Designing a nanobody against the Adonisia turfae tail assembly chaperone

This site on the tail assembly chaperone of Adonisia turfae poses a mixed chemical problem. A helix exposes leucines and alanines among acidic residues, so a binder must cover a greasy patch while leaving the nearby carboxylates with water or polar partners. Every structure and outcome here reflects a computed view of the interface, not a laboratory measurement.

Target: MLLKYNPRKVQPAAQGVRYLDGVPIRPGINYDLSEGQIETIKAHPSLSRYEEWGAIEWVKGGGEVEAKPEAKSEADKLARLGALDDLTVDEAEKIVDVEHDVDLLQAWANRDKRVTLRNAINQRISEVQEGRA

Starting nanobody: QVQLVESGGGLVQAGGSLRLSCAASGRLSDFFILGWFRQAPGKERESVAAIFSNGGSTHYADSVKGRFTISRDNSKNTVYLQMNSLKPEDTAVYYCAAFRRSPNSPLSYEVYWGQGTQVTVSS

Co-folded model of the target and the binder:
Amino acid sequence: MLLKYNPRKVQPAAQGVRYLDGVPIRPGINYDLSEGQIETIKAHPSLSRYEEWGAIEWVKGGGEVEAKPEAKSEADKLARLGALDDLTVDEAEKIVDVEHDVDLLQAWANRDKRVTLRNAINQRISEVQEGRA
Amino acid sequence: QVQLVESGGGLVQAGGSLRLSCAASGRLSDFFILGWFRQAPGKERESVAAIFSNGGSTHYADSVKGRFTISRDNSKNTVYLQMNSLKPEDTAVYYCAAFRRSPNSPLSYEVYWGQGTQVTVSS
Repeated sequence: MLLKYNPRKVQPAAQGVRYLDGVPIRPGINYDLSEGQIETIKAHPSLSRYEEWGAIEWVKGGGEVEAKPEAKSEADKLARLGALDDLTVDEAEKIVDVEHDVDLLQAWANRDKRVTLRNAINQRISEVQEGRA
Repeated sequence: QVQLVESGGGLVQAGGSLRLSCAASGRLSDFFILGWFRQAPGKERESVAAIFSNGGSTHYADSVKGRFTISRDNSKNTVYLQMNSLKPEDTAVYYCAAFRRSPNSPLSYEVYWGQGTQVTVSS
């Protein structure tokens, strides 16, 4: 079963990606949710309200839940690229310290003008490449 | 409530230019990314250009670098895509997108999409 989300049926109406306990659900059929993400949504205390509104529906998808990247990956790439932009250095470093994607870390280092943050990002790249993170 | 309305699409010959506009019902300063995406028939939606809130830094797909320019006018709540040197492979529905951070976390966000405007580049 796949999750179908219609933000227009949320009260008050919405129109974007919704996050439930850190799990993103997109307008339309969500092909890319893992089993763990589905379980998180099913355990969410607000799920029954979304179902009552008809904003969340469970639809047939061939009998299995699969994690598939979709157009979500293009929007997610942009969102990740800009994730540090409005954060303080301290806030941004906390995000950097748990990131493992070296290409993303490099992209952040290439575009952020704050020297202290770039130094922290470069240190994190080294940590990931050495296997210490 | 956020609404995005694209305009400026149409039919143009290869080598020509078009300027797309995206009018927003909310303040552009409420969004940390404003962007243009496109989707050709049978293909996934792909990013084309984006402008970020941090001083207006920009990002472009490799296929459009040097030909397309994204800009914004906060006083008109409008985002633009200037498309020059158009090629048949630029033919697609072009969508405006606005990204808003969720209040719960800096890693959480919402994406608002326009309905799209058709751009057709004939050879």

Numbering is sequential along each chain rather than by an antibody scheme. Initially, binder Ile33, Phe37, Ser47, Ala50, His59 and Phe99 surround target Leu78, while binder Arg101 and Tyr109 engage target Asp86 and Asp76, respectively. Each candidate is made from, and compared with, the best design so far, called the working design.

1. Problem: Does I33Y weaken or strengthen the binder's grip? Solution: It greatly weakens the predicted grip. Binder Ile33, in CDR1, rests against target Leu78, and with tyrosine no reliable pose emerges. The larger ring probably overcrowds this spot.

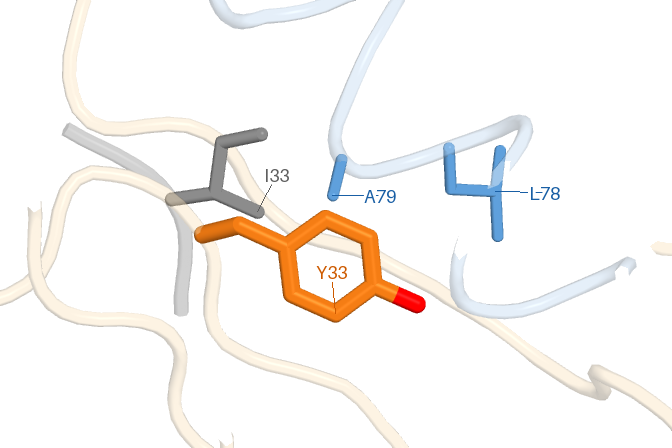
I33Y near target Leu78 and Ala79, with the old side chain gray, the new one orange and target residues blue. These views use one predicted model apiece and draw its polar contacts as dashes; the text goes by what most predictions agree on, which may be fewer bonds.

2. Problem: Does Y112G do anything to binding at all? Solution: Not really, it is predicted to be neutral and is not kept. Neither residue at this CDR3 position touches the target steadily, which may explain the indifference despite a shifted pose.

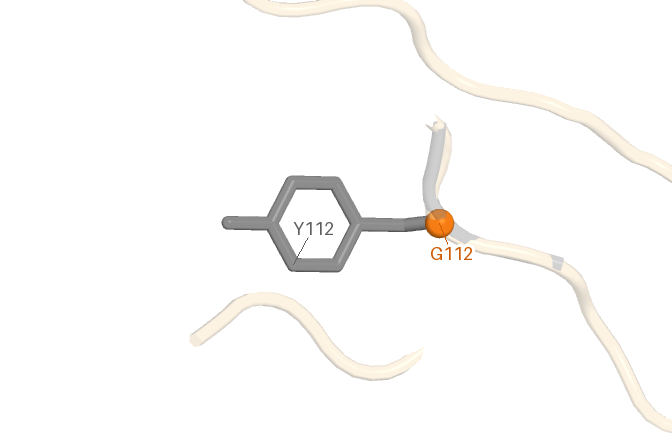
Y112G, with the old binder laid onto the new pose and no target residue close enough to draw.

3. Problem: Does the N54M/Y109Q candidate lose affinity? Solution: Yes, predicted affinity falls. In CDR2, Met54 touches target Asp85 and Asp86 but lacks asparagine's hydrogen bond to Asp85. In CDR3, Gln109 retains target Ala79 but loses tyrosine's packing and hydrogen bond with Asp76. The pose moves, and either swap could be responsible.

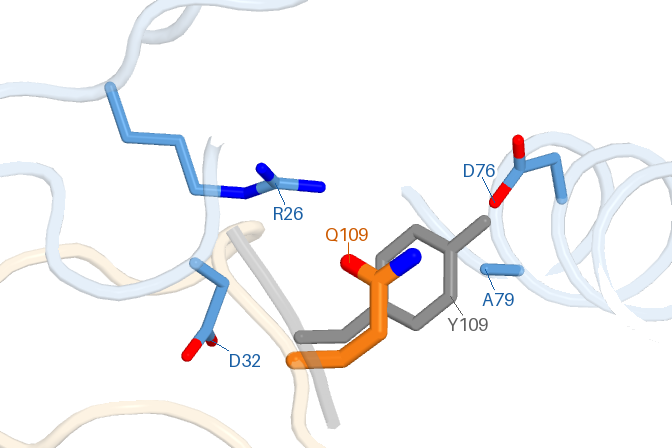
Y109Q near target Arg26, Asp32, Asp76 and Ala79, with the old binder laid onto the new pose.

4. Problem: Is A50L likely to make the binder stickier? Solution: No, it is predicted to be less sticky. Ala50 in CDR2 sits against target Leu78, and leucine leaves no dependable pose. Extra hydrophobic bulk apparently finds no room.

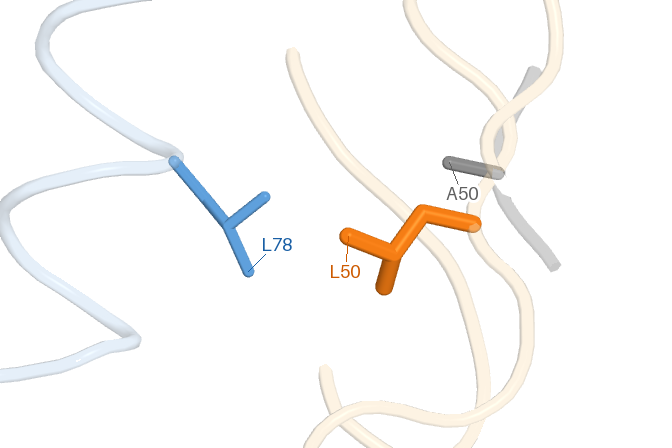
A50L beside target Leu78.

5. Problem: Suppose R100I/E110R is introduced. What happens to binding? Solution: It is predicted to improve, and this becomes the working design. Neither original CDR3 residue has a steady partner. In the shifted pose, Ile100 meets target Ile29 and Tyr31, and Arg110 meets target Tyr31 and Val65. Binder Asp30 also gains a salt bridge to target Lys4. The pair seems to help by extending the interface onto the target's strands.

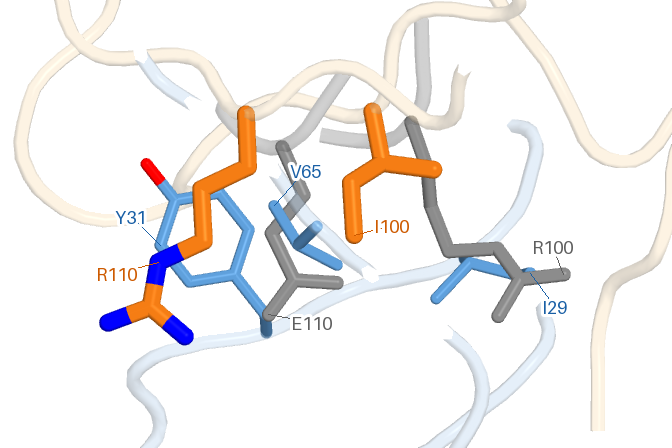
R100I/E110R near target Ile29, Tyr31 and Val65, with the old binder laid onto the new pose.

6. Problem: Does S29Q/P103K hold the target more firmly than the working design does? Solution: No, less firmly in the model. Gln29 in CDR1 loses serine's faint contact with target Gly28. Pro103 in CDR3 nestles against target Pro24, Asn30 and Leu33, with a backbone hydrogen bond to Arg26, and lysine keeps none of this as the pose shifts. A long, charged side chain may fit poorly, though neither swap is isolated.

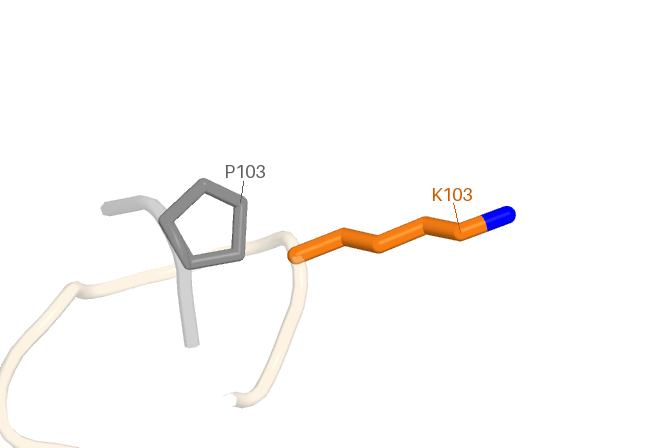
P103K, with the old binder laid onto the new pose and no target residue close enough to draw.

7. Problem: Does S29G/S102N weaken or strengthen the grip? Solution: It weakens the modelled grip. Binder Gly29 no longer grazes target Gly28. Ser102 in CDR3 touches target Tyr31 and hydrogen-bonds to Asp32, whereas asparagine finds no lasting partner. The compact hydroxyl may suit this spot, but glycine could also loosen CDR1.

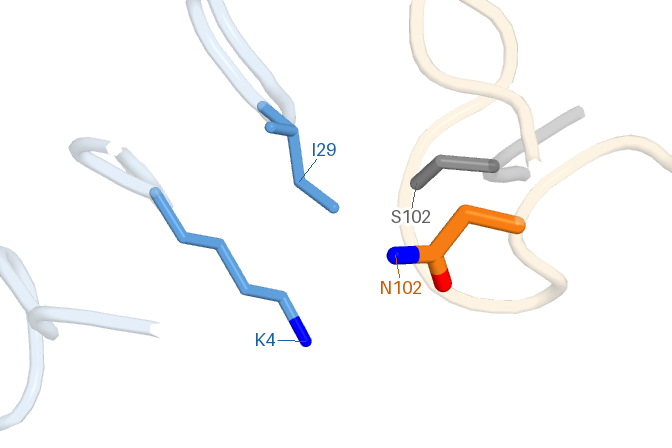
S102N with target Lys4 and Ile29, the old binder laid onto the new pose.

8. Problem: Does F52V/Y109V affect binding at all? Solution: Yes, predicted binding is far weaker. Phe52 in CDR2 covers target Leu81, Gly82 and Arg111. Binder Tyr109 lies on target Ala75, Asp76 and Ala79 and hydrogen-bonds to Asp76. With two valines no convincing pose appears, plausibly because they cannot reach as far as the rings.

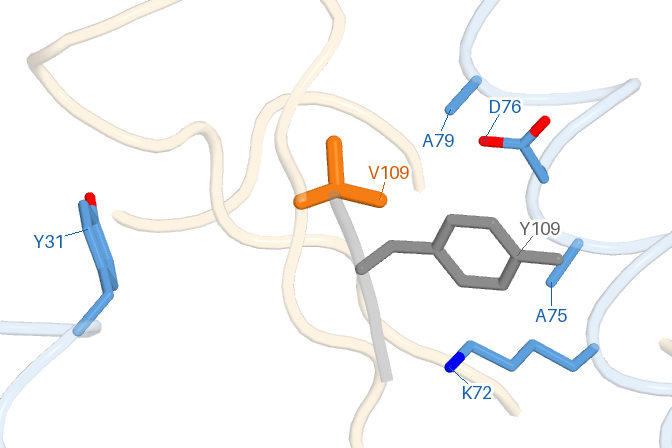
Y109V near target Tyr31, Lys72, Ala75, Asp76 and Ala79.

9. Problem: Does the D30E/Y109M candidate lose affinity? Solution: Yes, the predicted loss is large. Glu30 in CDR1 keeps aspartate's charge but loses its salt bridge to target Lys4 and backbone pairing with Ile29. Binder Met109 touches target Ala79 and Ala83 in a shifted pose, without tyrosine's hydrogen bonds. Both losses may contribute.

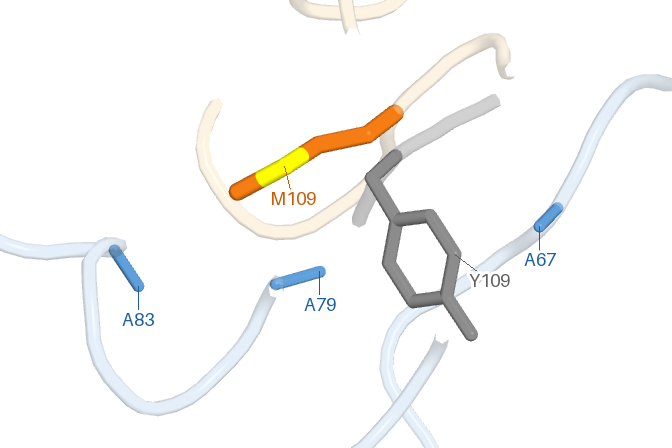
Y109M near target Ala67, Ala79 and Ala83, with the old binder laid onto the new pose.

10. Problem: Is Y109L likely to make the binder stickier? Solution: No, it is computed to be far less sticky. Leucine retains only target Ala79, losing the hydrogen bonds to Asp76 and Tyr31, and binder Asp30 lets go of target Ile29. This lone swap suggests that greasiness cannot replace tyrosine's ring and hydroxyl.

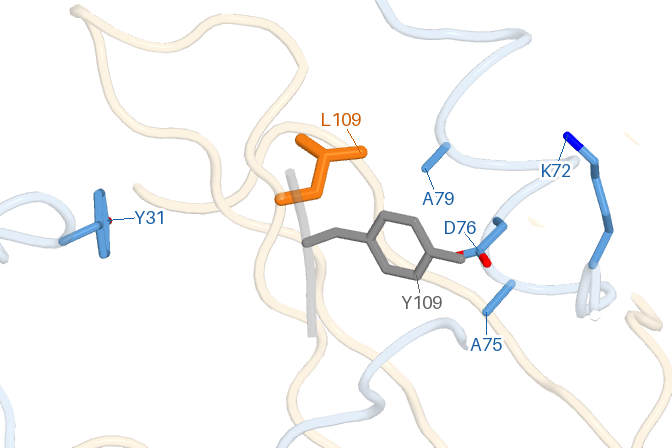
Y109L near target Tyr31, Lys72, Ala75, Asp76 and Ala79.

11. Problem: Suppose R27T/F52E is introduced. How does binding respond? Solution: It is expected to weaken. Thr27 in CDR1 removes a positive charge near target Lys9 and only brushes Lys4. Binder Glu52 gains a salt bridge to target Arg111, but gives up the ring's packing and sits near negatively charged target Asp85. Those costs may outweigh the bridge, although threonine's share is unknown.

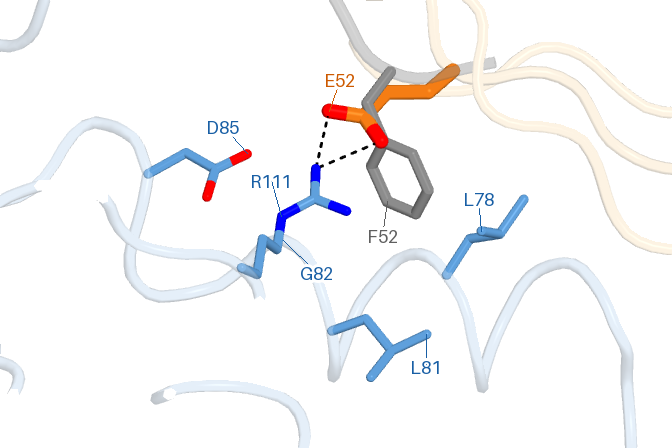
F52E among target Leu78, Leu81, Gly82, Asp85 and Arg111.

12. Problem: Does A50S/N54R leave the target bound more firmly? Solution: No, about as firmly by prediction, so neither swap is kept. Binder Ser50 touches target Leu78 as alanine does. Binder Arg54 adds a hydrogen bond to target Asp85's backbone and a salt bridge to Asp86, while binder Ser47 loses its hydrogen bond to target Glu74. Gains and losses may cancel.

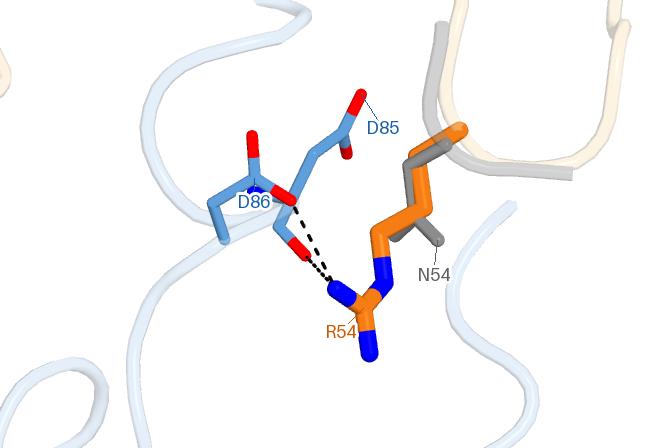
N54R beside target Asp85 and Asp86.

13. Problem: Does F32I loosen or tighten the grip? Solution: It loosens the predicted grip. Phe32 in CDR1 leans on target Ala79, whereas isoleucine merely skims Asp86. Binder Asp30 also loses contacts with target Lys4 and Ile29, so the ring may help position its loop.

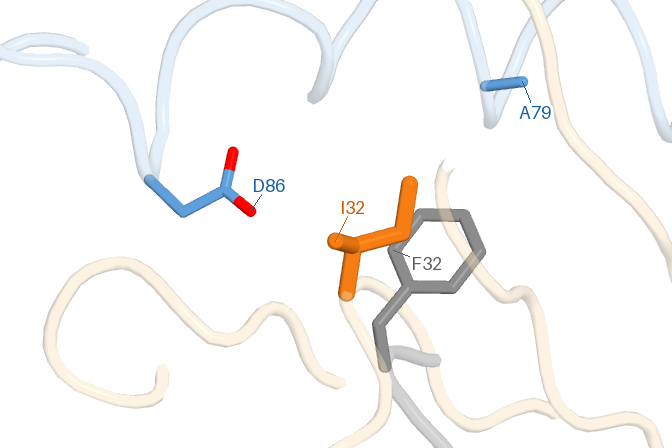
F32I near target Ala79 and Asp86.

14. Problem: Does F52L/S102F make any difference to binding? Solution: Yes, it weakens predicted binding. Binder Leu52 keeps target Leu81 and Arg111 but misses Gly82. Binder Phe102 keeps target Tyr31 but lacks serine's hydrogen bond to Asp32. The salt bridge to target Lys4 also disappears, and either swap could be to blame.

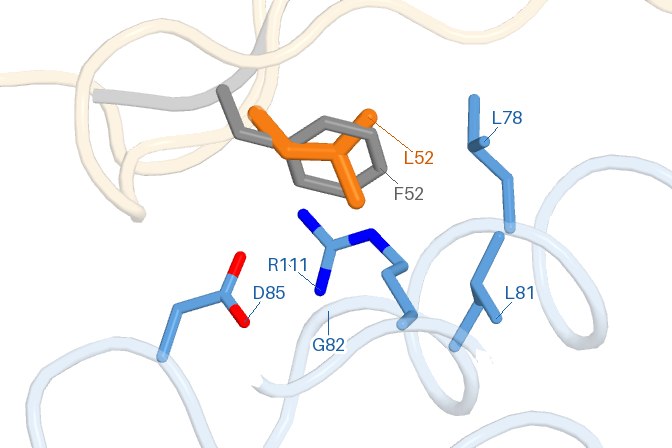
F52L among target Leu78, Leu81, Gly82, Asp85 and Arg111, with the old binder laid onto the new pose.

15. Problem: Does the S29T candidate lose affinity? Solution: No, predicted affinity is about the same, and the working design stands. Like serine, threonine only grazes target Gly28, and it adds a faint touch on Arg8. This position appears peripheral.

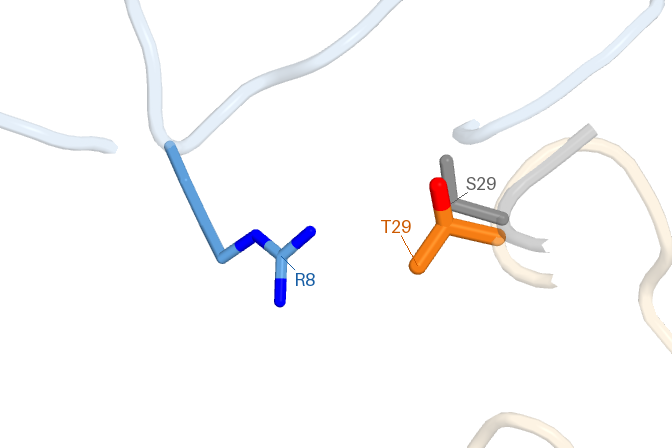
S29T near target Arg8.

16. Problem: Is P103A likely to make the binder stickier? Solution: Yes, it is predicted to be stickier and joins the working design. Alanine gives up target Pro24, retains Arg26, Asn30 and Leu33, and adds backbone hydrogen bonds to Tyr31 and Asp32. Unlike proline, it has a backbone NH to donate, which may help the loop pair with the target's strand. The gain comes despite binder Arg101 losing its salt bridge to target Asp86.

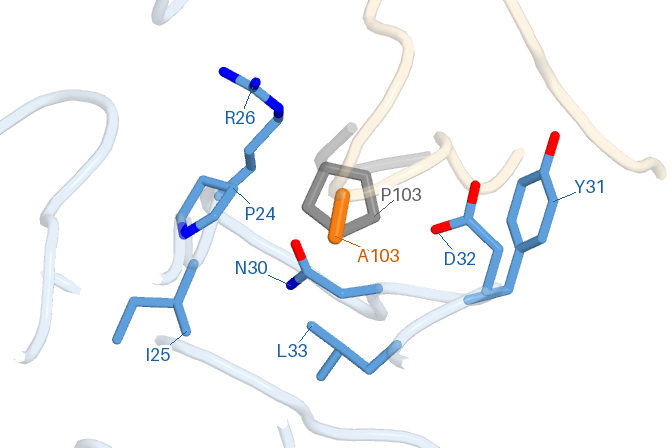
P103A near target Pro24, Arg26, Asn30, Tyr31, Asp32 and Leu33.

17. Problem: Suppose S29E is introduced. What happens to binding? Solution: Little change is predicted, and the swap is not kept. Serine lightly brushes target Asn6 and Gly28, and glutamate only Gly28, so the new charge apparently finds no partner.

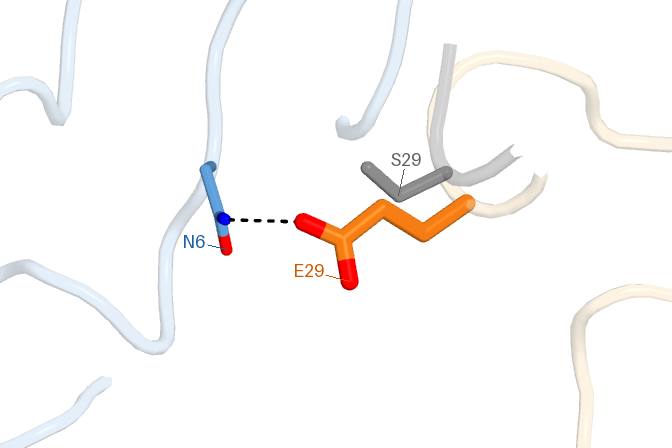
S29E near target Asn6.

The best design overall is candidate 16, carrying R100I/P103A/E110R. Its interface is modelled with confidence, and its predicted binding is far better than that of the starting nanobody.

Final design: QVQLVESGGGLVQAGGSLRLSCAASGRLSDFFILGWFRQAPGKERESVAAIFSNGGSTHYADSVKGRFTISRDNSKNTVYLQMNSLKPEDTAVYYCAAFIRSANSPLSYRVYWGQGTQVTVSS

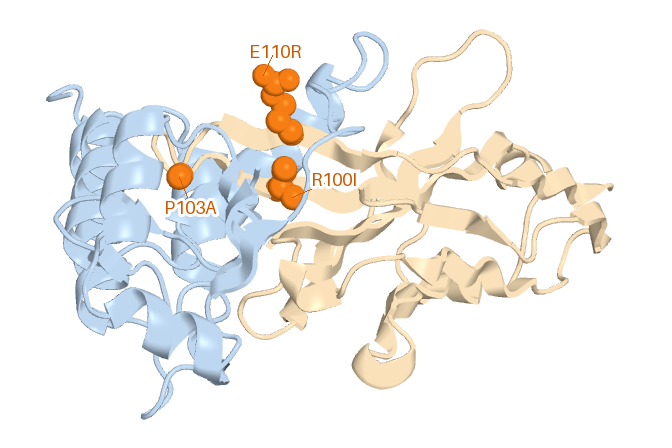
The final complex, with the target pale blue, the binder pale orange and the side chains changed by R100I/P103A/E110R as orange spheres.

The predictions favor a binder that grips the target's helix and also reaches the strand around target Tyr31. On the helix, they favor a snug fit around target Leu78, with isoleucine at binder position 33 and a small residue at 50. They also favor binder Phe52 over target Leu81 and Gly82, and binder Tyr109 for its packing and hydrogen bonds at target Asp76.

Along the strand, the favored binder residues are Ile100 and Arg110 as a pair, a small polar Ser102, and Ala103 with its backbone free to bond. Binder Asp30 pairs with target Lys4, perhaps supported by binder Phe32, while binder position 29 seems to offer little. The predictions argue against adding bulk around target Leu78, replacing the binder's aromatic rings at 32, 52 and 109, or assuming that an extra salt bridge means tighter binding.